The target is a THIF-type NAD/FAD binding fold domain-containing protein from Acidithiobacillus. The site on it combines an acidic stretch of helix and loop, neighbouring strands, and the end of a helix near the C-terminus.

Target sequence: MIMFHCKLPMNNRIKVAIVGAGGNGAQMAAGIAQISVAMQARGGLPLHVTIYDDDRVSTANVGRQLFSPADVGRYKSDVIAERTNWFYSMDWVSEPVRINQKEGRYSYTDFFRSDIVISAVDTAKSRLDIEQSFTDDRYKSLPTYILDVGNRTRTGQVVLGAIFRNKYQLPTLSLLYPEITDDDFQEQDQGPSCSLAEALQKQDLFVNRDVTTSALHILWDMISKRSIEYHGAFINLETMRRTPLKIDRATWLRMNPDIEQYLTED

The binder is a 118-residue nanobody, starting as: QGQLVESGGGLVQPGGSLRLSCADAGDDLSNYVMAWYRQAPGKERELVARIYRKGRTHYADFVKGRFTISRDNAKSTLYLQMNSLKPEDTAMYYCARREVLAPEYDYWGQGTRVTVSA

Backbone model:
Amino acid sequence: MIMFHCKLPMNNRIKVAIVGAGGNGAQMAAGIAQISVAMQARGGLPLHVTIYDDDRVSTANVGRQLFSPADVGRYKSDVIAERTNWFYSMDWVSEPVRINQKEGRYSYTDFFRSDIVISAVDTAKSRLDIEQSFTDDRYKSLPTYILDVGNRTRTGQVVLGAIFRNKYQLPTLSLLYPEITDDDFQEQDQGPSCSLAEALQKQDLFVNRDVTTSALHILWDMISKRSIEYHGAFINLETMRRTPLKIDRATWLRMNPDIEQYLTED
Amino acid sequence: QGQLVESGGGLVQPGGSLRLSCADAGDDLSNYVMAWYRQAPGKERELVARIYRKGRTHYADFVKGRFTISRDNAKSTLYLQMNSLKPEDTAMYYCARREVLAPEYDYWGQGTRVTVSA
């Protein structure tokens, strides 16, 4: 079992971007707030958190995602940031925008400076746009970590990637699993559903909670211990199994041999 | 719970051909990433070929265009067409499956033997 040493700021706040404020993103936000409280209780600095999502709350989101009827019509990023700031006396920032590497707008310049990106998006394109935002990191002295959380109806997965100097110290979901680009793979989200009942036909009620709890364990170890043995997990609610993703180069190359050129050399 | 069953193995001369099949009467294989592995005596099990849900394939380097993996989702069946067989292809051949985005193949058949001898 190989320990991976996580390089993060020592004397500055760790910058966290949450991309996507839907089912997985809202759950991650709640856990990240708890991590920030725990860091401060240990004498550390609070996390610097920005939430990116251009979606508004719909009636179909209420109940399954962490929104109430009073939230309908508001930006999801606004709701989550304001709720968190109120409850925990924090300074989280809402950016109601969609991350798109090709548009490169000044309005999310801080995104490129993130230390940890929580990727709670639901398409292969969105994942690639996030990753491509960090291919030119000449100005950064530390890696960018991308913690990808996603799910299907009754399965879910977590993959922590790490990018430094245009190489992957830990491969992302997109590198390990070419099937996400070969399928019409669409992880469950609230499409044009008109009701909670319709949304539940597309996704189990609690799958987001299982996936995000697994992700939060990895994130807490990264931040509190600066070392990890696993960089992901697969959750199958049909079998009630959680399978770890080992930090092991031979395992990564067996999963996708075409990625060797993108990995850092050992 | 289904059971993967391989068939089509046998004894063949060098240069010959075989077609392996894998089916599961109790499960719909169209939802899985499927693979063929092989294990020669005294060696570790190794990947031969892999096929994704939509037909994308990957082959081990030693295949060198001699084998073709395919699937028939309507029949829930996986195939391996093996041509130009060599004595070093002698092994037990296994069918395996994994969930989309799972980190490992966790369901395996019992295997079918392929023997290539002069």
């Amino acid at each position: 079992m190989i320990m991976f040493h996580c390089k993060l700021p020592m004397n500055n706040r760790i910058k966290v971007a949450i991309v996507g404020a839907g089912g997985n993103g809202a759950q991650m936000a709640a856990g990240i707030a708890q991590i920030s409280v725990a860091m401060q209780a240990r004498g550390g600095l609070p996390l610097h958190v920005t939430i990116y999502d251009d979606d508004r709350v719909s009636t179909a989101n209420v109940g399954r995602q962490l929104f109430s009827p009073a939230d309908v019509g508001r930006y999801k990023s606004d709701v989550i940031a304001e709720r968190t700031n109120w409850f925990y006396s924090m300074d989280w920032v809402s950016e109601p925008v969609r991350i798109n590497q090709k548009e490169g707008r000044y309005s999310y310049t801080d995104f490129f400076r993130s230390d940890i990106v929580i990727s709670a998006v639901d398409t292969a394109k969105s994942r690639l746009d996030i990753e491509q935002s960090f291919t030119d990191d000449r100005y950064k002295s530390l890696p960018t970590y991308i913690l990808d959380v996603g799910n299907r109806t009754r399965t879910g997965q977590v993959v922590l990637g790490a990018i430094f100097r245009n190489k992957y110290q830990l491969p992302t979901l997109s590198l390990l699993y070419p099937e996400i680009t070969d399928d019409d793979f669409q992880e469950q989200d609230q499409g044009p559903s008109c009701s909670l009942a319709e949304a539940l036909q597309k996704q189990d009620l609690f799958v987001n909670r299982d996936v995000t709890t697994s992700a939060l364990h990895i994130l807490w170890d990264m931040i509190s211990k600066r070392s990890i043995e696993y960089h992901g997990a697969f959750i199958n609610l049909e079998t009630m199994r959680r399978t770890p993703l080992k930090i092991d180069r031979a395992t990564w190359l067996r999963m996708n041999p075409d990625i060797e050129q993108y990995l850092t050399e050992d | 719970q289904g059971q993967l069953v391989e068939s089509g193995g046998g004894l063949v001369q060098p240069g010959g051909s075989l077609r392996l099949s894998c089916a599961d009467a109790g499960d719909d294989l169209s939802n899985y990433v499927m693979a063929w592995y092989r294990q020669a005596p005294g060696k570790e099990r190794e990947l031969v070929a892999r096929i994704y849900r939509k037909g994308r394939t990957h082959y081990a380097d030693f295949v060198k265009g001699r084998f073709t993996i395919s699937r028939d989702n309507a029949k829930s069946t996986l195939y391996l067409q093996m041509n130009s067989l060599k004595p070093e292809d002698t092994a037990m051949y296994y069918c395996a499956r994994r969930e989309v985005l799972a980190p490992e193949y966790d369901y395996w058949g019992q295997g079918t033997r392929v023997t290539v001898s002069a």

Numbering runs sequentially along each chain and follows no antibody scheme. All structures and effects come from comparing predicted complexes, and none is measured. Each step changes the reference, meaning the best design so far.

What does Lys54→Arg do in the binder's CDR2 loop? Predicted affinity is about the same, and the reference keeps lysine. Lys54 rests against target Asp182; arginine preserves that contact and adds a salt bridge to target Asp183. Either positive side chain seems to suit this acidic patch, with no clear benefit from the extra bridge.

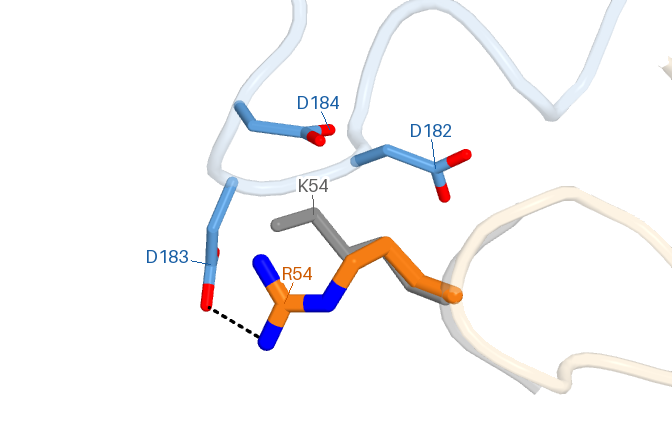
Lys54→Arg, with the old side chain in gray, the new one in orange, and target Asp182, Asp183 and Asp184 in blue. Throughout, dashed lines are the polar contacts of just the one model drawn; the discussion ignores those that don't recur across predictions.

How does Arg98→Ser fare in CDR3? Computed binding goes down sharply, so arginine stays. Arg98 forms a salt bridge with target Glu179, which short, neutral serine cannot replace. That pairing may anchor the loop, although the variant's placement is too uncertain to read its contacts.

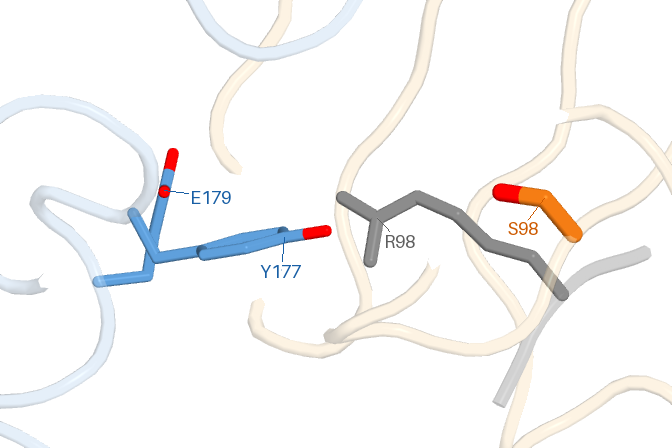
Arg98→Ser, shown with target Tyr177 and Glu179.

What follows from Val100→Pro, also in CDR3? Predicted affinity rises, and this design becomes the reference. Valine only grazes target Arg152, Glu179, Phe185 and Phe234, whereas proline settles against the Phe185 ring. The gain plausibly reflects this nonpolar contact, perhaps helped by proline's stiffening of the backbone.

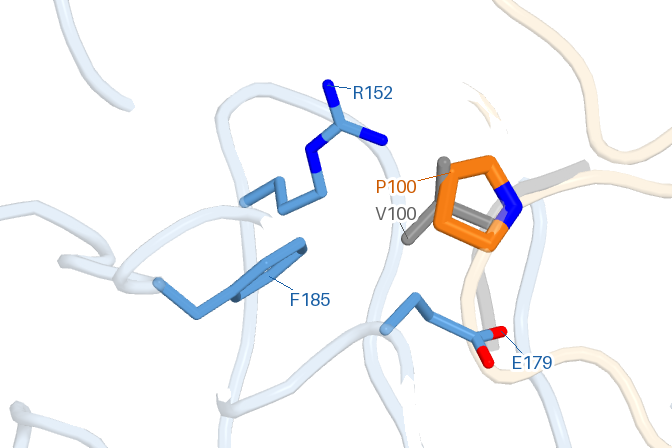
Val100→Pro near target Arg152, Glu179 and Phe185.

What about Pro103→Phe, further along CDR3? The variant is inferior by the score and is set aside. Proline lies against target Phe234, Thr243 and Leu245. Phenylalanine leaves Thr243 and reaches other target residues, including Val159, Tyr177 and Ala233, while the binder shifts. In CDR2, Arg50, Tyr52 and Arg53 lose contacts with target Arg254, Pro178 and Asp183, respectively, so accommodating this ring may cost more than it returns.

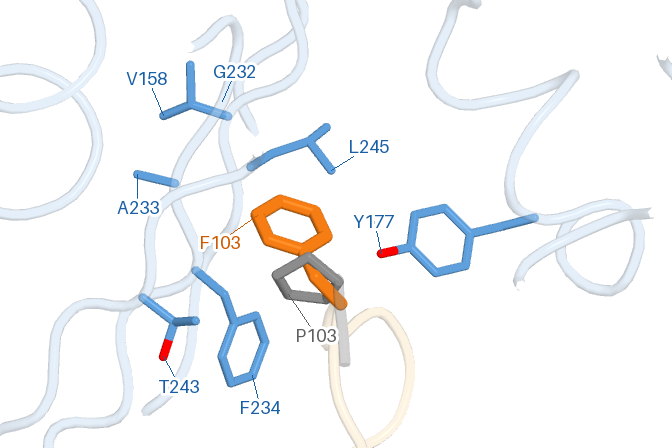
Pro103→Phe among target Tyr177, Ala233, Phe234, Thr243 and Leu245.

How does CDR2 respond to Lys54→Tyr? Predicted affinity falls steeply, and lysine remains. In the current reference it touches target Asp183. Tyrosine instead meets target Glu179, Phe185 and Gln188, with a backbone hydrogen bond to Glu179, while binder Arg53 loses its salt bridge to Asp183. Trading a positive charge for a bulky ring appears to unsettle the loop on this acidic surface.

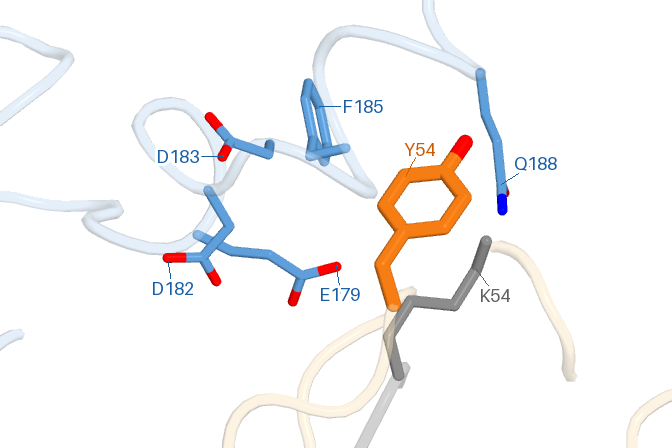
Lys54→Tyr with target Glu179, Asp182, Asp183, Phe185 and Gln188.

And a smaller side chain there, Lys54→Asn? Predicted affinity is lower, so the reference stands. Asparagine exchanges lysine's contact with target Asp183 for a hydrogen bond to Asp182, and binder Arg53 again loses its salt bridge. With arginine tolerated and both neutral replacements inferior, positive charge is probably what matters here.

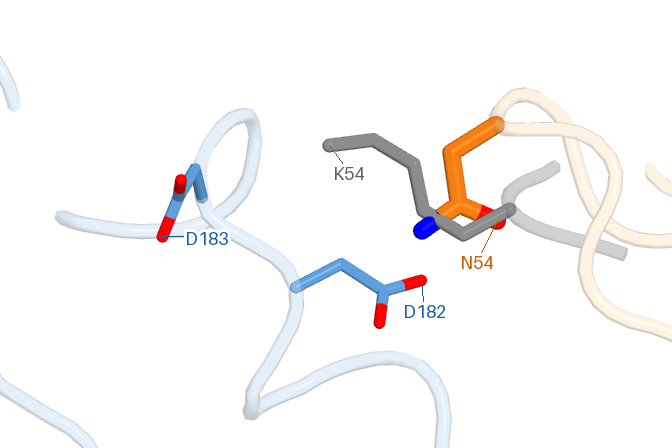
Lys54→Asn beside target Asp182 and Asp183.

What happens with Pro103→Tyr in CDR3? Computed binding goes up, and tyrosine is carried forward. It retains proline's contacts with target Phe234 and Thr243 and touches Met255 in place of Leu245. Binder Arg53 switches from target Asp183 to Asp182 and Asp184, and binder Lys54 also pairs with Asp184. Tyrosine differs from phenylalanine only by a hydroxyl, which may favor a different seating of the ring; aromatic bulk alone cannot explain both results.

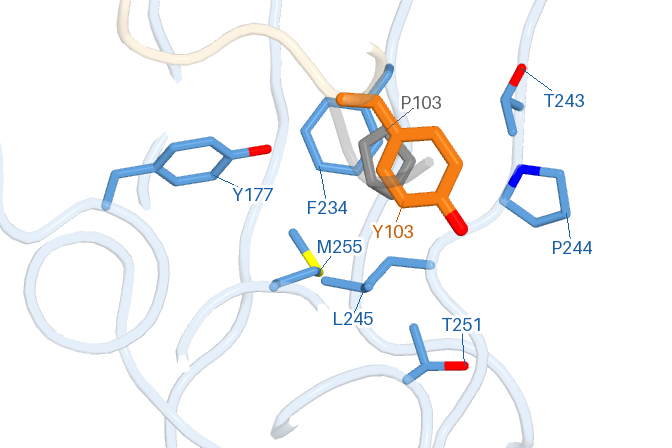
Pro103→Tyr among target Phe234, Thr243, Leu245 and Met255.

What is the effect of Arg50→Tyr in CDR2? It is expected to reduce affinity and is not kept. Arginine hydrogen-bonds to the backbone of target Arg254 and Met255, whereas tyrosine leans on Pro257. Exposed carbonyls at a helix end suit a positively charged donor, and ring packing seems a poor substitute.

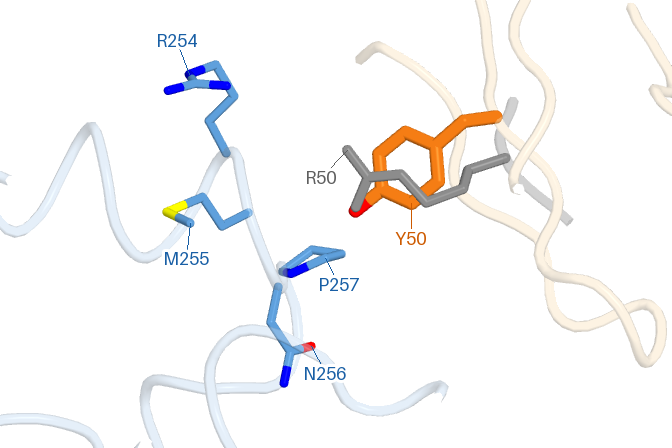
Arg50→Tyr near target Arg254, Met255, Asn256 and Pro257.

How does Ala102→Tyr turn out in CDR3? Predicted affinity is much lower, and alanine stays. The backbone hydrogen bond to target Tyr177 survives, and the ring adds contacts with target Phe234 and Asn236. These contacts do not explain the loss, though crowding is one possibility.

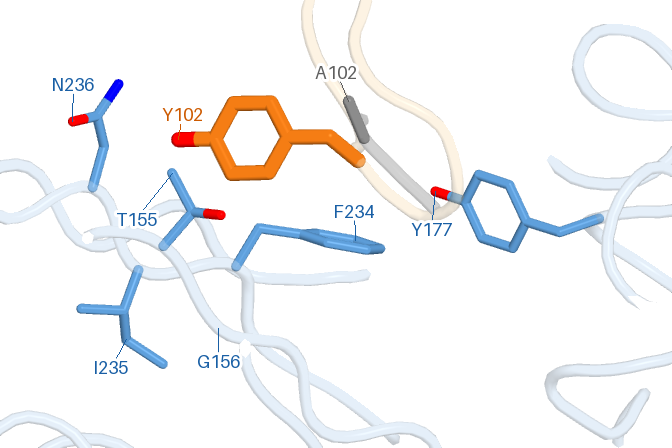
Ala102→Tyr with target Tyr177, Phe234 and Asn236.

What does Val33→Asn do in CDR1? Computed binding goes down, leaving the reference unchanged. Valine scarcely reaches target Glu179. Asparagine hydrogen-bonds to it, but a contact between binder Pro100 and that glutamate is lost. The new bond may not repay the cost of stripping water from a polar amide.

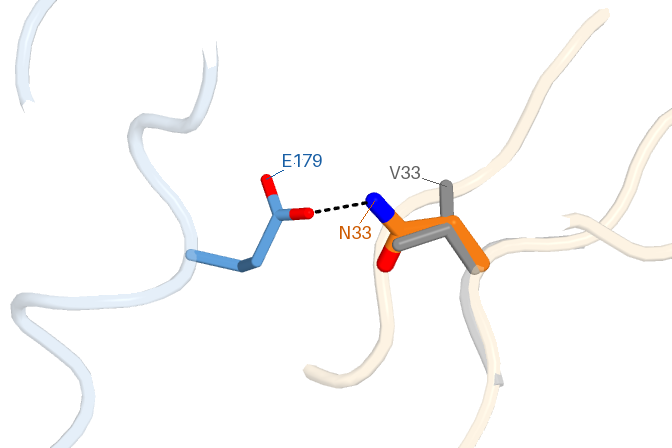
Val33→Asn beside target Glu179.

What comes of Val33→Ile + His58→Ile, in CDR1 and CDR2? The pair is superior by the score, and both changes enter the reference. Ile33 packs against target Glu179, which valine only brushed, and Ile58 takes over histidine's contact with target Pro257. Binder Tyr52 regains contact with Glu179, while binder Arg53 returns to target Asp183. Closer nonpolar packing is a reasonable explanation, but neither change can be credited alone.

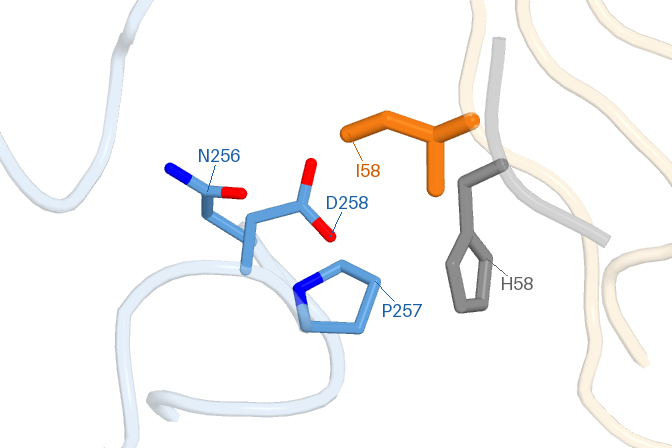
His58→Ile near target Asn256, Pro257 and Asp258.

How does Ile33→Asn compare in this new setting? Predicted affinity falls a long way, so isoleucine is retained. A hydrogen bond replaces the packing against target Glu179, and binder Glu99 and Leu101 lose packing with target Arg152 and Ile180, respectively. Both asparagine steps suggest that this CDR1 position prefers a nonpolar side chain, even beside a charged partner.

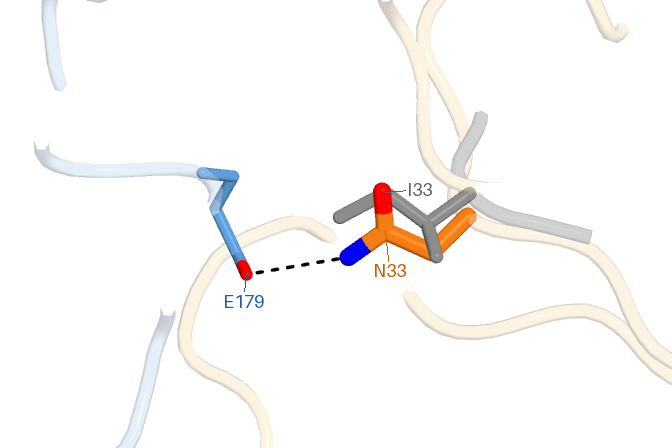
Ile33→Asn next to target Glu179.

What if Tyr52→Phe removes a hydroxyl from CDR2? Computed binding holds roughly level, and the reference keeps tyrosine. Either ring lies against target Pro178 and Glu179, suggesting that the hydroxyl contributes little. Elsewhere, binder Leu47 gains contact with target Pro257, while binder Arg56 lets go of target Pro178 and Asp182.

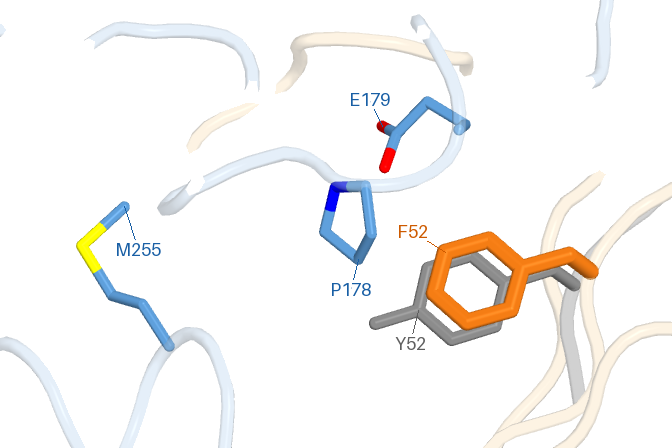
Tyr52→Phe with target Pro178, Glu179 and Met255.

Where does Ile58→Arg in CDR2 lead? The design is far inferior by the score and is dropped. Arginine abandons target Pro257 for salt bridges with Asp182 and Asp258, and binder Arg56 loses its contacts with target Pro178 and Thr181. The new charge pairs apparently cannot make up for lost packing and a disturbed neighbour.

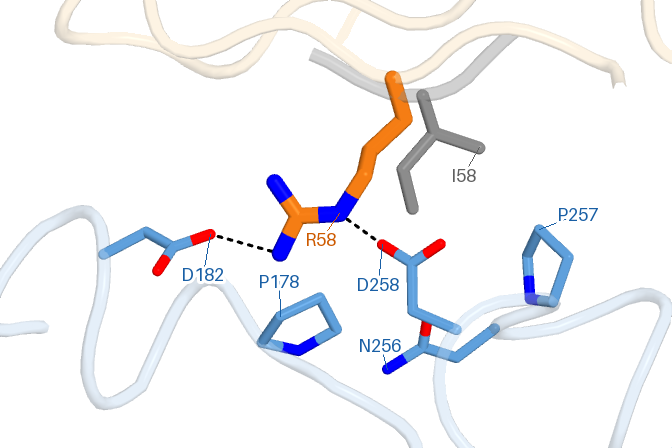
Ile58→Arg among target Pro178, Asp182, Pro257 and Asp258.

How do Tyr52→Lys + Pro100→Asp act together across CDR2 and CDR3? They are expected to reduce affinity greatly, and neither is adopted. Charged groups replace the ring lying on target Pro178 and Glu179 and the proline lying on target Phe185. Lost packing is a plausible cause, but the complex cannot be modelled reliably and the two effects cannot be separated.

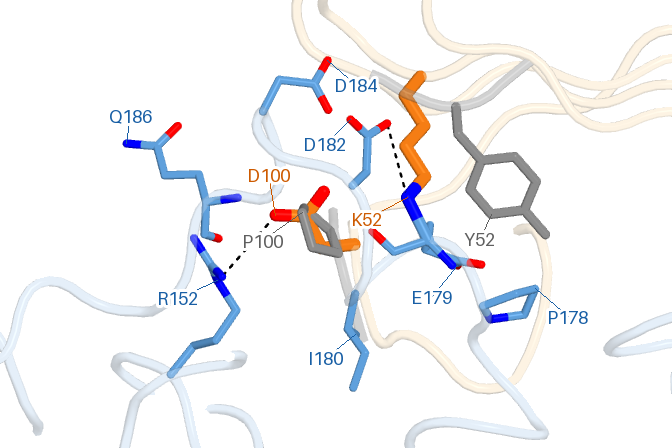
Tyr52→Lys + Pro100→Asp, shown with target Arg152, Pro178, Glu179 and Asp182.

What does Leu101→Met bring to CDR3? Predicted affinity hardly moves, and leucine stays. Both side chains nestle among target Leu173, Tyr177, Ile180, Phe185 and Glu187. Methionine trades target Gln157 for Arg127 and adds a backbone hydrogen bond to target Arg152. This largely hydrophobic pocket seems to accept either similarly sized residue.

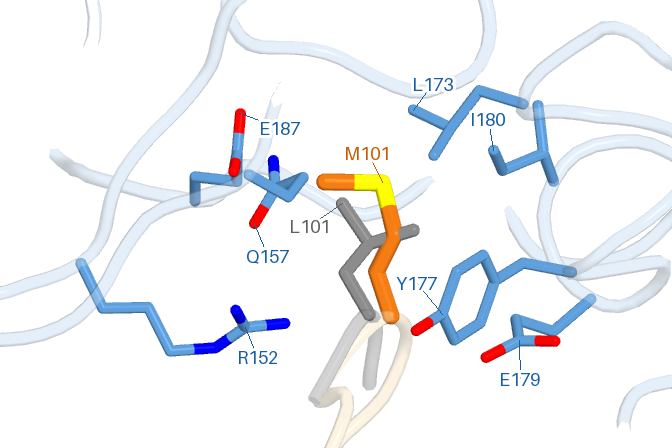
Leu101→Met among target Arg152, Gln157, Leu173, Tyr177 and Ile180.

What results from Arg56→Phe in CDR2? Predicted affinity falls, and arginine is kept. Arg56 rests on target Pro178, hydrogen-bonds to Thr181 and forms a salt bridge with Asp182. Phenylalanine merely skims Pro178 and offers neither polar interaction, which probably accounts for the decline.

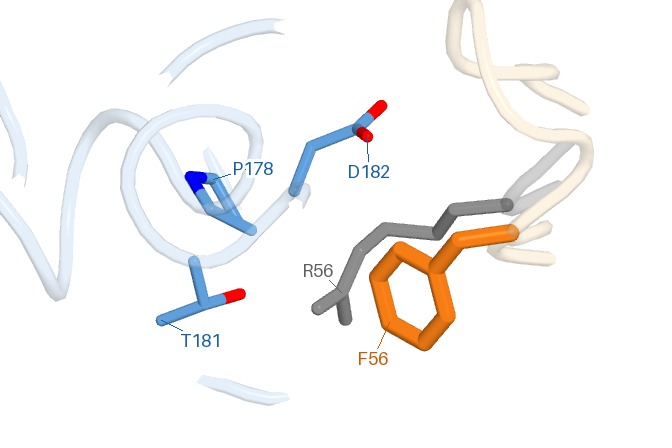
Arg56→Phe beside target Pro178, Thr181 and Asp182.

The best design overall carries Val33→Ile + His58→Ile + Val100→Pro + Pro103→Tyr. Its predicted affinity is much higher than that of the starting nanobody, and its interface is modelled with confidence.

Final sequence: QGQLVESGGGLVQPGGSLRLSCADAGDDLSNYIMAWYRQAPGKERELVARIYRKGRTIYADFVKGRFTISRDNAKSTLYLQMNSLKPEDTAMYYCARREPLAYEYDYWGQGTRVTVSA

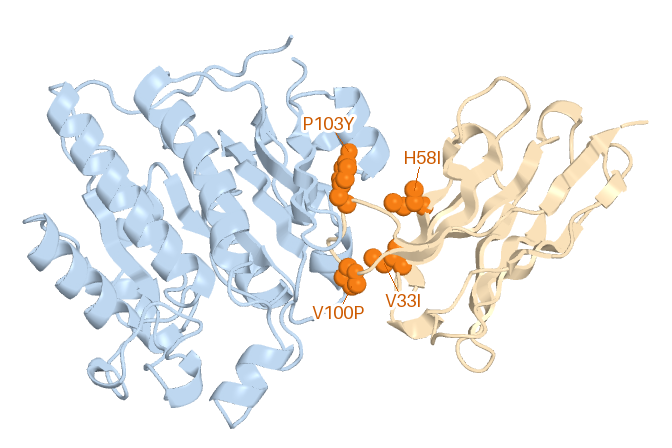
The whole final complex, with the target in pale blue, the binder in pale orange, and side chains that differ from the start as orange spheres.

Against this target, the predictions favor a CDR3 that packs closely on the nonpolar part of the site. That means proline at 100 against target Phe185, leucine or methionine at 101 in the hydrophobic pocket, a small alanine at 102, and tyrosine at 103 on target Phe234 and Thr243. Nearby, they favor an aromatic ring at binder position 52 over target Pro178, and nonpolar side chains such as isoleucine at 33 and 58, against target Glu179 and Pro257.

Around that packing, they favor positive charge: binder Arg98 paired with target Glu179, binder Arg56 with target Asp182, lysine or arginine at 54 beside target Asp183, and binder Arg50 bonded to the target backbone at Met255. They disfavor removing those charges, or placing asparagine at 33, arginine at 58, tyrosine at 102, phenylalanine at 103, or lysine at 52 together with aspartate at 100. An added hydrogen bond or salt bridge is not expected to enhance affinity here when it displaces existing packing.